The starting design is a 92-residue helical minibinder that lays its second and third helices against a polymerase beta nucleotidyltransferase domain-containing protein from Actinomycetes. All structures and effects on binding described here are computational predictions, not measurements.

Target sequence: MGPHLIVSNAFADVANIDLLLIFGSWAARYHGQPGPPPNDLDILAVGNPDRAAVYQAADKVQELTGMPVNPVIASQERWNDDNDPLMTEIRSSPRVEVSRS

Starting binder sequence: NKSKMKALLDKYQGIVEKYSAIAKILQKNKHLLSHNKQKALRVFGWLLDDAKFEISEARKSSDSSDKSRKKLKVLFGTIMKRVKADLRRIMA

The predicted pose of the binder on its target:
Amino acid sequence: MGPHLIVSNAFADVANIDLLLIFGSWAARYHGQPGPPPNDLDILAVGNPDRAAVYQAADKVQELTGMPVNPVIASQERWNDDNDPLMTEIRSSPRVEVSRS
Amino acid sequence: NKSKMKALLDKYQGIVEKYSAIAKILQKNKHLLSHNKQKALRVFGWLLDDAKFEISEARKSSDSSDKSRKKLKVLFGTIMKRVKADLRRIMA
């Protein structure tokens, strides 16, 4: 099972996530950009979730994949803020949207 | 209970400020770090930013209930566990 499917399952019960993305080197490799194999999994959860629940889901993904999992939690307002350096970087780079159905 | 919440937030702010000072030193010297350690430093920064955000939001809400303090303690503990783990990876 690929990491994006593991993320989908682990975050399925985390309420109030409007958008769930994988970004960083894993997403770059997924889209065919060359580079070293990813060593970790960068996840963006956009919305207003219970933040402890996000960290718990990230811990589950880390346990199942054996990869460090790095969650970032952003409000919709922050995600849309053109002045936020991290959100701007994520929007300008490869991403994999994760379904939670 | 307002004074208990303020004391807790001031304590957490002090802890975050100490780790943020370490982050600043490491960032200044990031060229000495391997690629994986530079990534760990980035993640360390993301976690500290999340901790700062949680403290700021808790101050704004004025919610000083025992329930709210307990929830904050759990969340802050969770974030700081990851902060400490990332610091160990950088310093290894």

On helix 2, binder K39 forms salt bridges with target D40 and D42, V43 rests on target N70, and W46 lies against target F23, D42, N70, V72 and L86. Farther along, binder D50, F53 and E54 gather around target R51. Helix 3 brings binder L75, T78, I79 and R82 against target Y55. This design is the initial baseline, and all substitutions are in the binder.

The first candidate, K39G, removes the lysine that pairs with target D40 and D42. Its predicted affinity is far lower than the baseline's. No reliable bound arrangement emerges, so the cause is uncertain, though glycine both forfeits the charge and tends to destabilize helices.

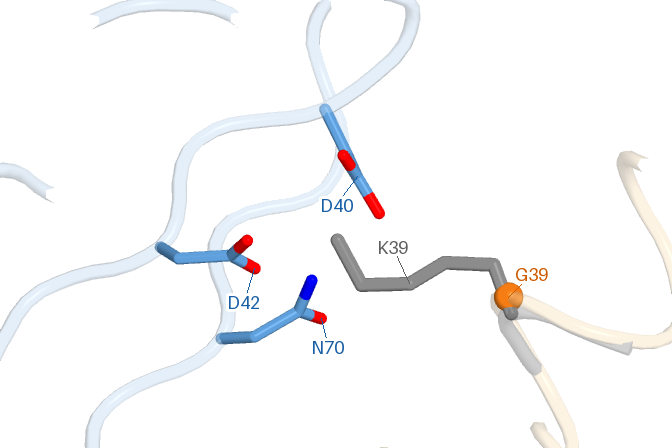
K39G, overlaid on the baseline pose near target D40, D42 and N70, with the old side chain gray, the new residue orange and target residues blue. Throughout, dashed lines are the polar contacts of just the one model drawn; the text goes by what most predictions agree on, which may be fewer bonds.

D86Q replaces a helix 3 aspartate that has no consistent target contact. Against the baseline, this candidate wins on predicted affinity. Q86 only grazes target N70, so contacts explain little; removing a negative charge near an acidic surface may help. D86Q is carried forward into the baseline.

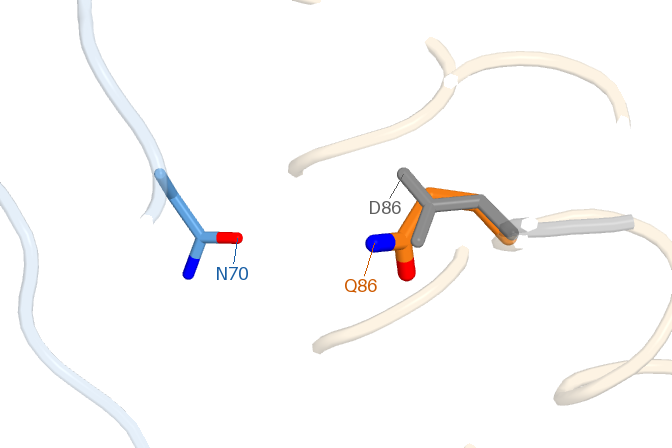
D86Q beside target N70.

W46M puts methionine in place of the tryptophan lying against target F23, D42, N70, V72 and L86. This candidate is predicted to be a much weaker binder than the baseline. M46 keeps target V72 and L86 and reaches target R78 and M87, but leaves the other three. Contacts shift elsewhere too, suggesting that a flexible chain cannot seat the helix as the broad ring does.

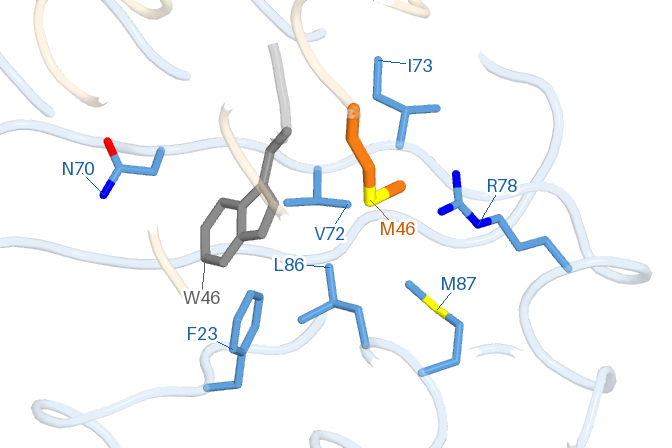
W46M among target F23, N70, V72, R78, L86 and M87.

R82H changes the helix 3 arginine that leans on target Y55, pairs with target D59 and hydrogen-bonds to the backbone of target V69. Modelled affinity is lower than the baseline's. H82 retains Y55 and hydrogen-bonds to D59, but seems too short to reach the V69 backbone. A new salt bridge from binder K81 to D59 apparently does not compensate.

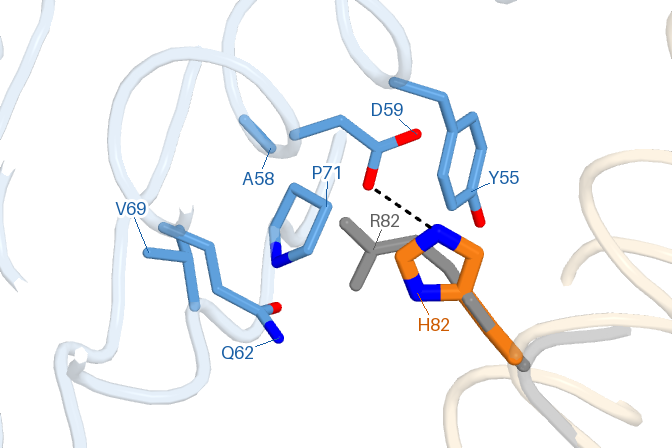
R82H with target Y55, D59 and V69.

W46Q exchanges the tryptophan spanning target F23, D42, N70, V72 and L86 for glutamine. The candidate loses heavily to the baseline on computed affinity. Q46 merely brushes V72 and L86, and a smaller, polar side chain is probably a poor cover for this largely hydrophobic patch.

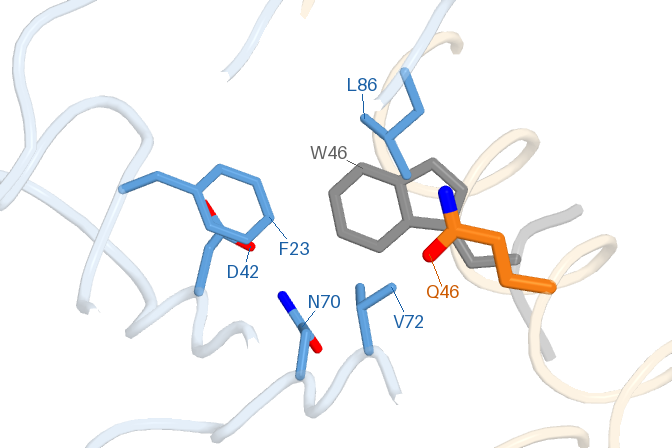
W46Q among target F23, D42, N70, V72 and L86.

D50W replaces the helix 2 aspartate that pairs with target R51 and hydrogen-bonds to target Y55. Relative to the baseline, this is expected to be a far weaker binder. Its placement on the target is uncertain. Plausibly, the bulky ring sacrifices both polar interactions and crowds the site.

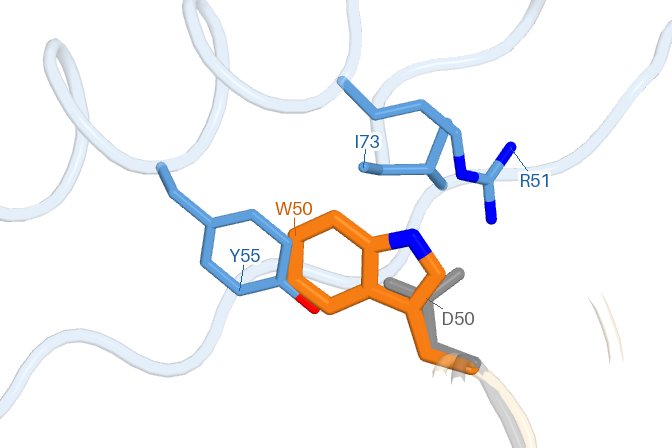
D50W, overlaid on the baseline pose near target R51, Y55 and I73.

V43S introduces serine where valine rests on N70, in a target strand. Predicted affinity falls well below the baseline's. S43 still touches N70 and adds a hydrogen bond to it, but binder K39 loses its salt bridge to target D42 and its packing against target D40. Valine may help hold the neighboring lysine in position.

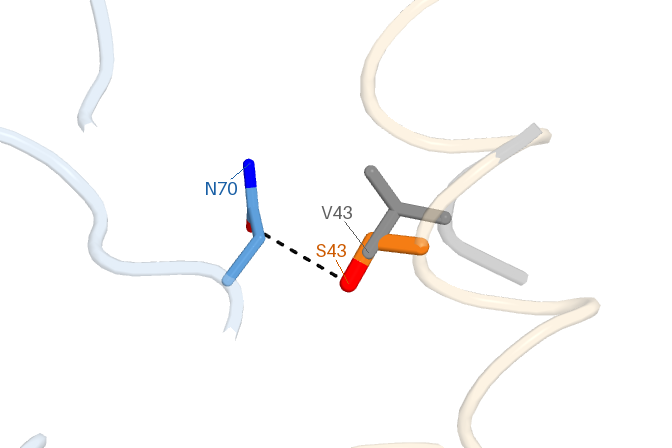
V43S beside target N70.

K39R substitutes arginine for the lysine that lies against target D40 and pairs with it and target D42. Against the baseline, the candidate loses by a wide margin in predicted affinity. R39 makes only glancing contact with target N39 and D40. Positive charge alone therefore seems insufficient, and the site may need lysine's compact tip.

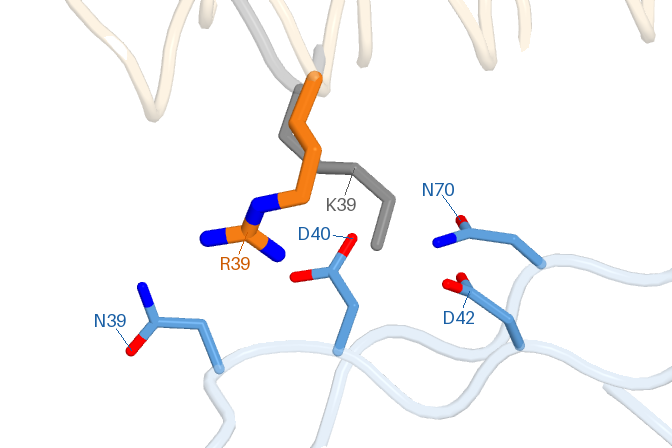
K39R with target N39, D40, D42 and N70.

V43T swaps a methyl for a hydroxyl on the valine touching target N70. This candidate is expected to bind much more weakly than the baseline. T43 stays against N70, but binder N36, K39 and W46 each lose a contact. Since the shape hardly changes, added polarity or a less stable helix may be responsible.

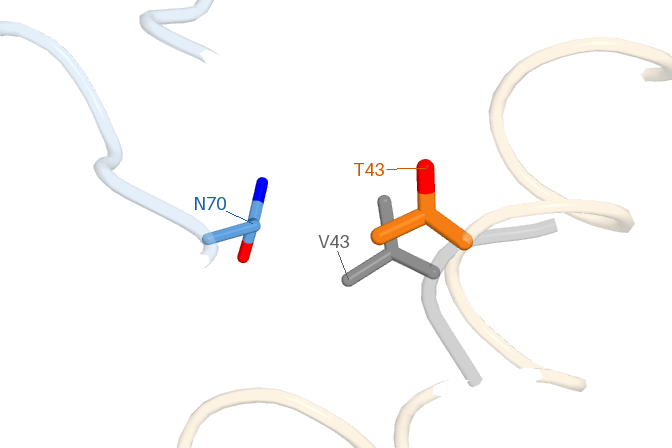
V43T beside target N70.

K39Q places a neutral amide where lysine bridges target D40 and D42. Computed affinity is much lower than the baseline's. Q39 hydrogen-bonds to D42, and binder R89 picks up a salt bridge to D40, but these apparently cannot replace one lysine engaging both acids.

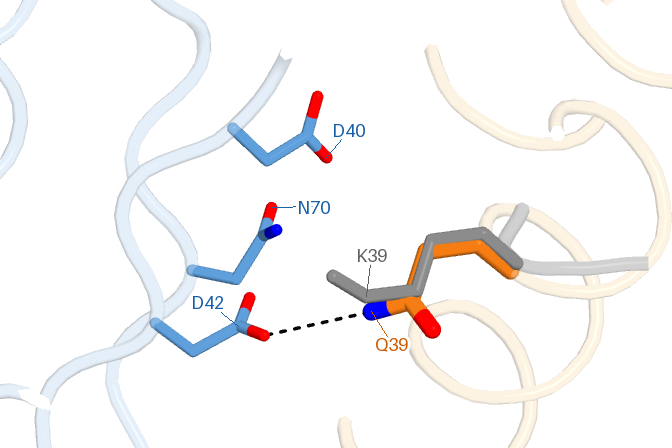
K39Q with target D40, D42 and N70.

F53Y adds a hydroxyl to the helix 2 ring lying against target R51. The candidate ties with the baseline on predicted affinity and is not kept. Y53 meets R51 as well, suggesting that either aromatic ring serves.

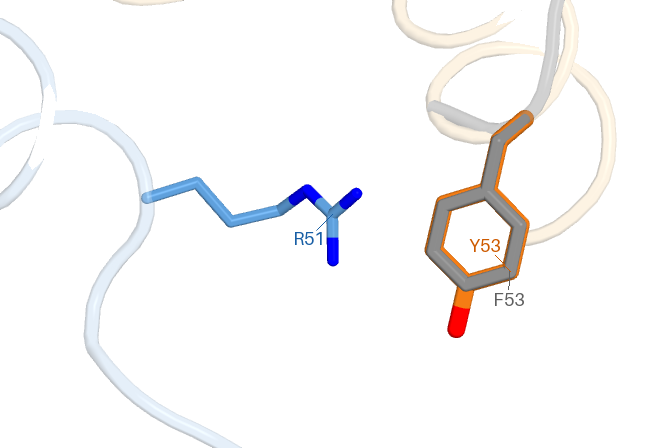
F53Y beside target R51.

N36K replaces the helix 2 asparagine that hydrogen-bonds to N39 in a target loop. This is predicted to be about as good a binder as the baseline, which stays unchanged. K36 only skims target N39, so that hydrogen bond appears to contribute little.

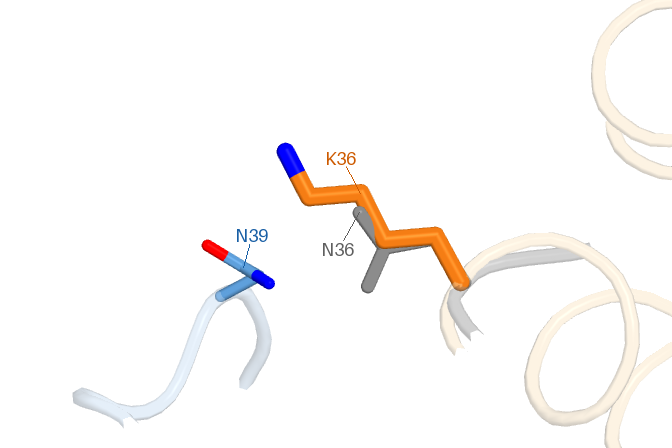
N36K beside target N39.

T78L puts leucine in place of a helix 3 threonine that touches target Y55. Predicted affinity is higher than the baseline's. L78 spreads across A52, Y55 and Q56 on the target helix, and binder K81 gains a salt bridge to target D59, although binder W46 loses target N70. Broader nonpolar contact and leucine's preference for helices may both contribute. The baseline now carries D86Q and T78L.

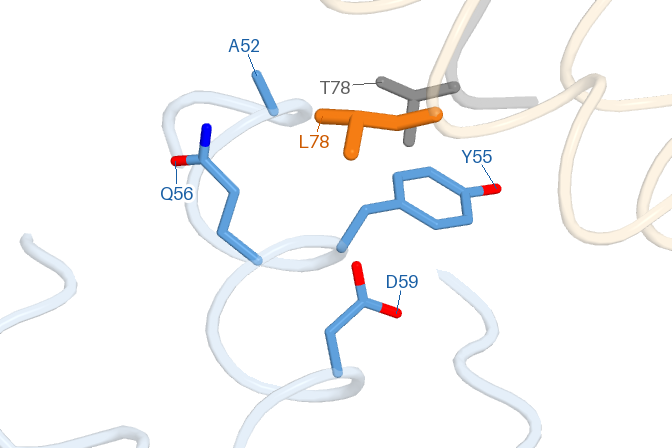
T78L with target A52, Y55, Q56 and D59.

Q38R changes a helix 2 glutamine that has no persistent target contact. On modelled affinity the candidate is level with the baseline, and it is not retained. R38 also stays clear of the target, which likely explains the indifference.

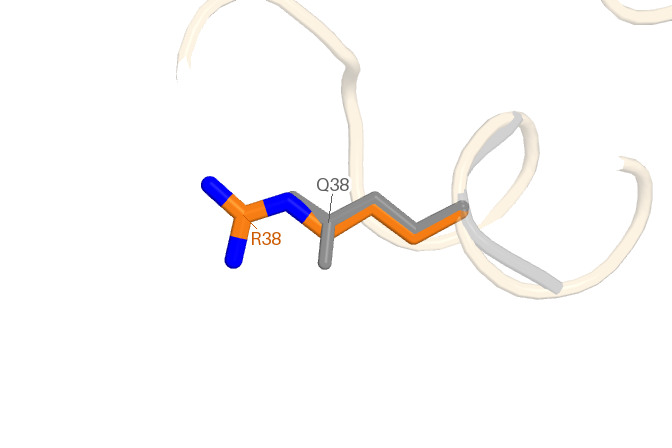
Q38R, with no target residue near enough to draw.

K39E reverses the charge of the lysine paired with target D40 and D42. Versus the baseline, this is expected to be the weaker binder. E39 makes no lasting contact, as befits an acid facing acids, while binder R89 moves from target P68 to D40. The contacts do not explain why the penalty is milder than for other substitutions here, though the baseline differs.

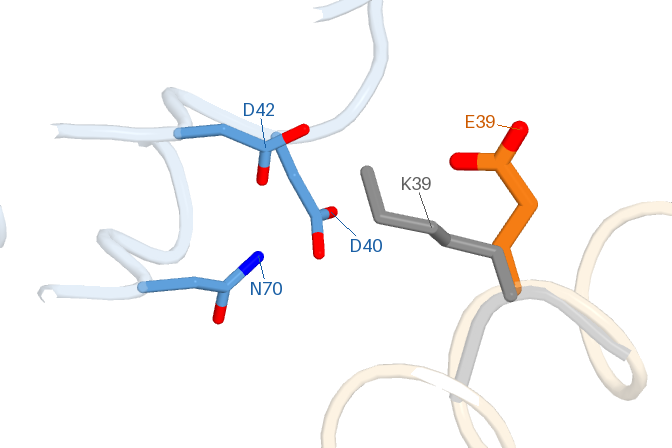
K39E with target D40, D42 and N70.

L75Y introduces tyrosine where a helix 3 leucine meets target R51, A52 and Y55. Expected affinity is similar to the baseline's, and leucine stays. Y75 keeps R51 and Y55 but not A52, and binder E54 loses its salt bridge to R51. The larger ring seems to be accommodated without net benefit.

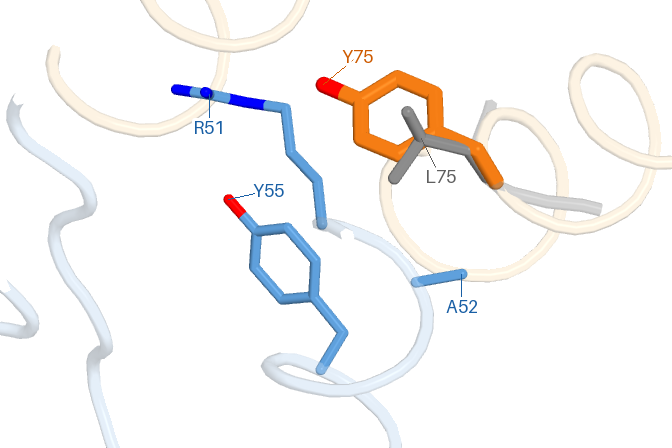
L75Y with target R51, A52 and Y55.

V43H sets histidine in place of the valine resting on target N70. The candidate loses to the baseline on predicted affinity. H43 lies against N70 and hydrogen-bonds to it and target D42, while binder K39 and W46 both lose D42. As with serine and threonine, a polar residue here appears to disturb its neighbors.

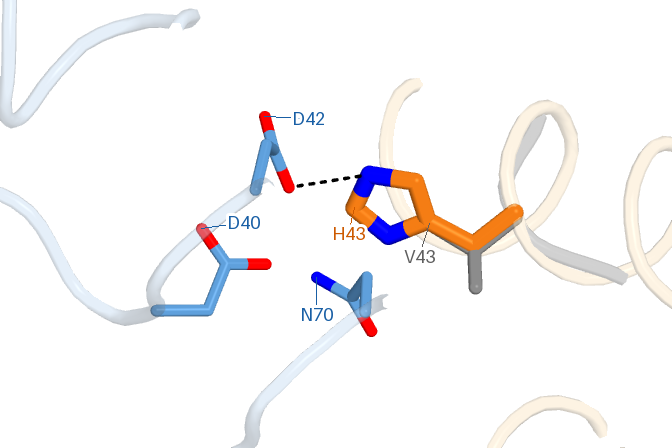
V43H with target D40, D42 and N70.

R82S substitutes serine for the arginine that engages target Y55, D59 and the V69 backbone. This candidate is predicted to be a weaker binder than the baseline. S82 scarcely reaches Y55 and loses the other partners, which supports the inference from histidine that length and charge matter here.

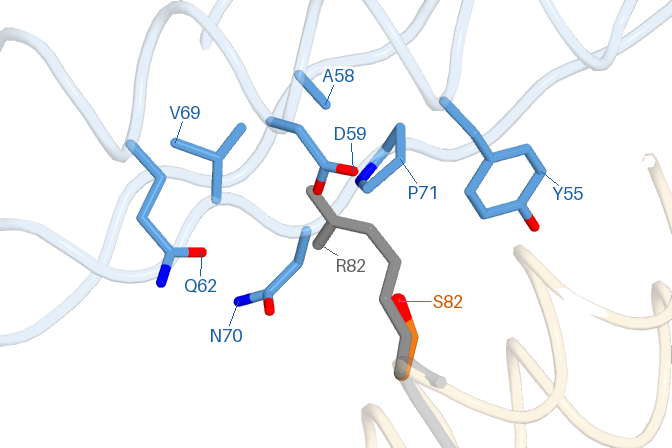
R82S with target Y55, D59 and V69.

The best design overall carries D86Q and T78L. It is predicted to bind far better than the starting design, and its interface is modelled with confidence.

Final binder sequence: NKSKMKALLDKYQGIVEKYSAIAKILQKNKHLLSHNKQKALRVFGWLLDDAKFEISEARKSSDSSDKSRKKLKVLFGLIMKRVKAQLRRIMA

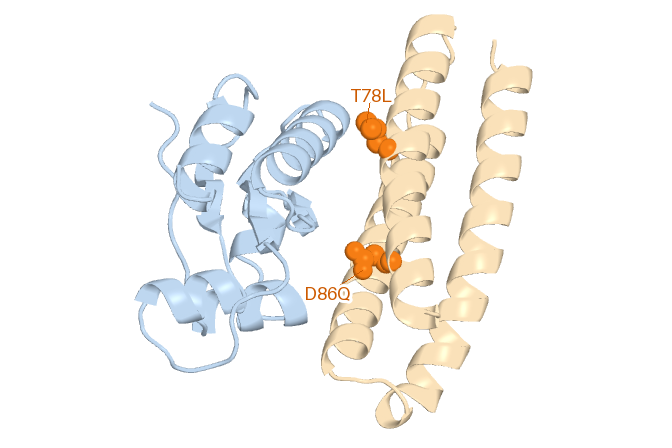
The final complex, with the target pale blue, the binder pale orange and the substituted side chains, L78 and Q86, as orange spheres.

The predictions favor a binder that engages two regions of this target. At the strands and adjoining loops, they favor lysine at binder position 39 for target D40 and D42, nonpolar valine at 43 against target N70, and tryptophan at 46 over target F23, V72 and L86. At the target helix, they favor aspartate at binder position 50 for target R51 and Y55, leucine at 78 across target A52, Y55 and Q56, and arginine at 82 to reach target D59 and the V69 backbone. Neutral glutamine is preferred to aspartate at binder position 86, while positions 36, 38, 53 and 75 each tolerate the one alternative tried.

The predictions argue against replacing binder K39, even with arginine, and against polar residues at 43, smaller side chains at 46 or 82, and a bulky ring at 50. A new hydrogen bond is not expected to pay for disturbing the salt bridges and packing around it.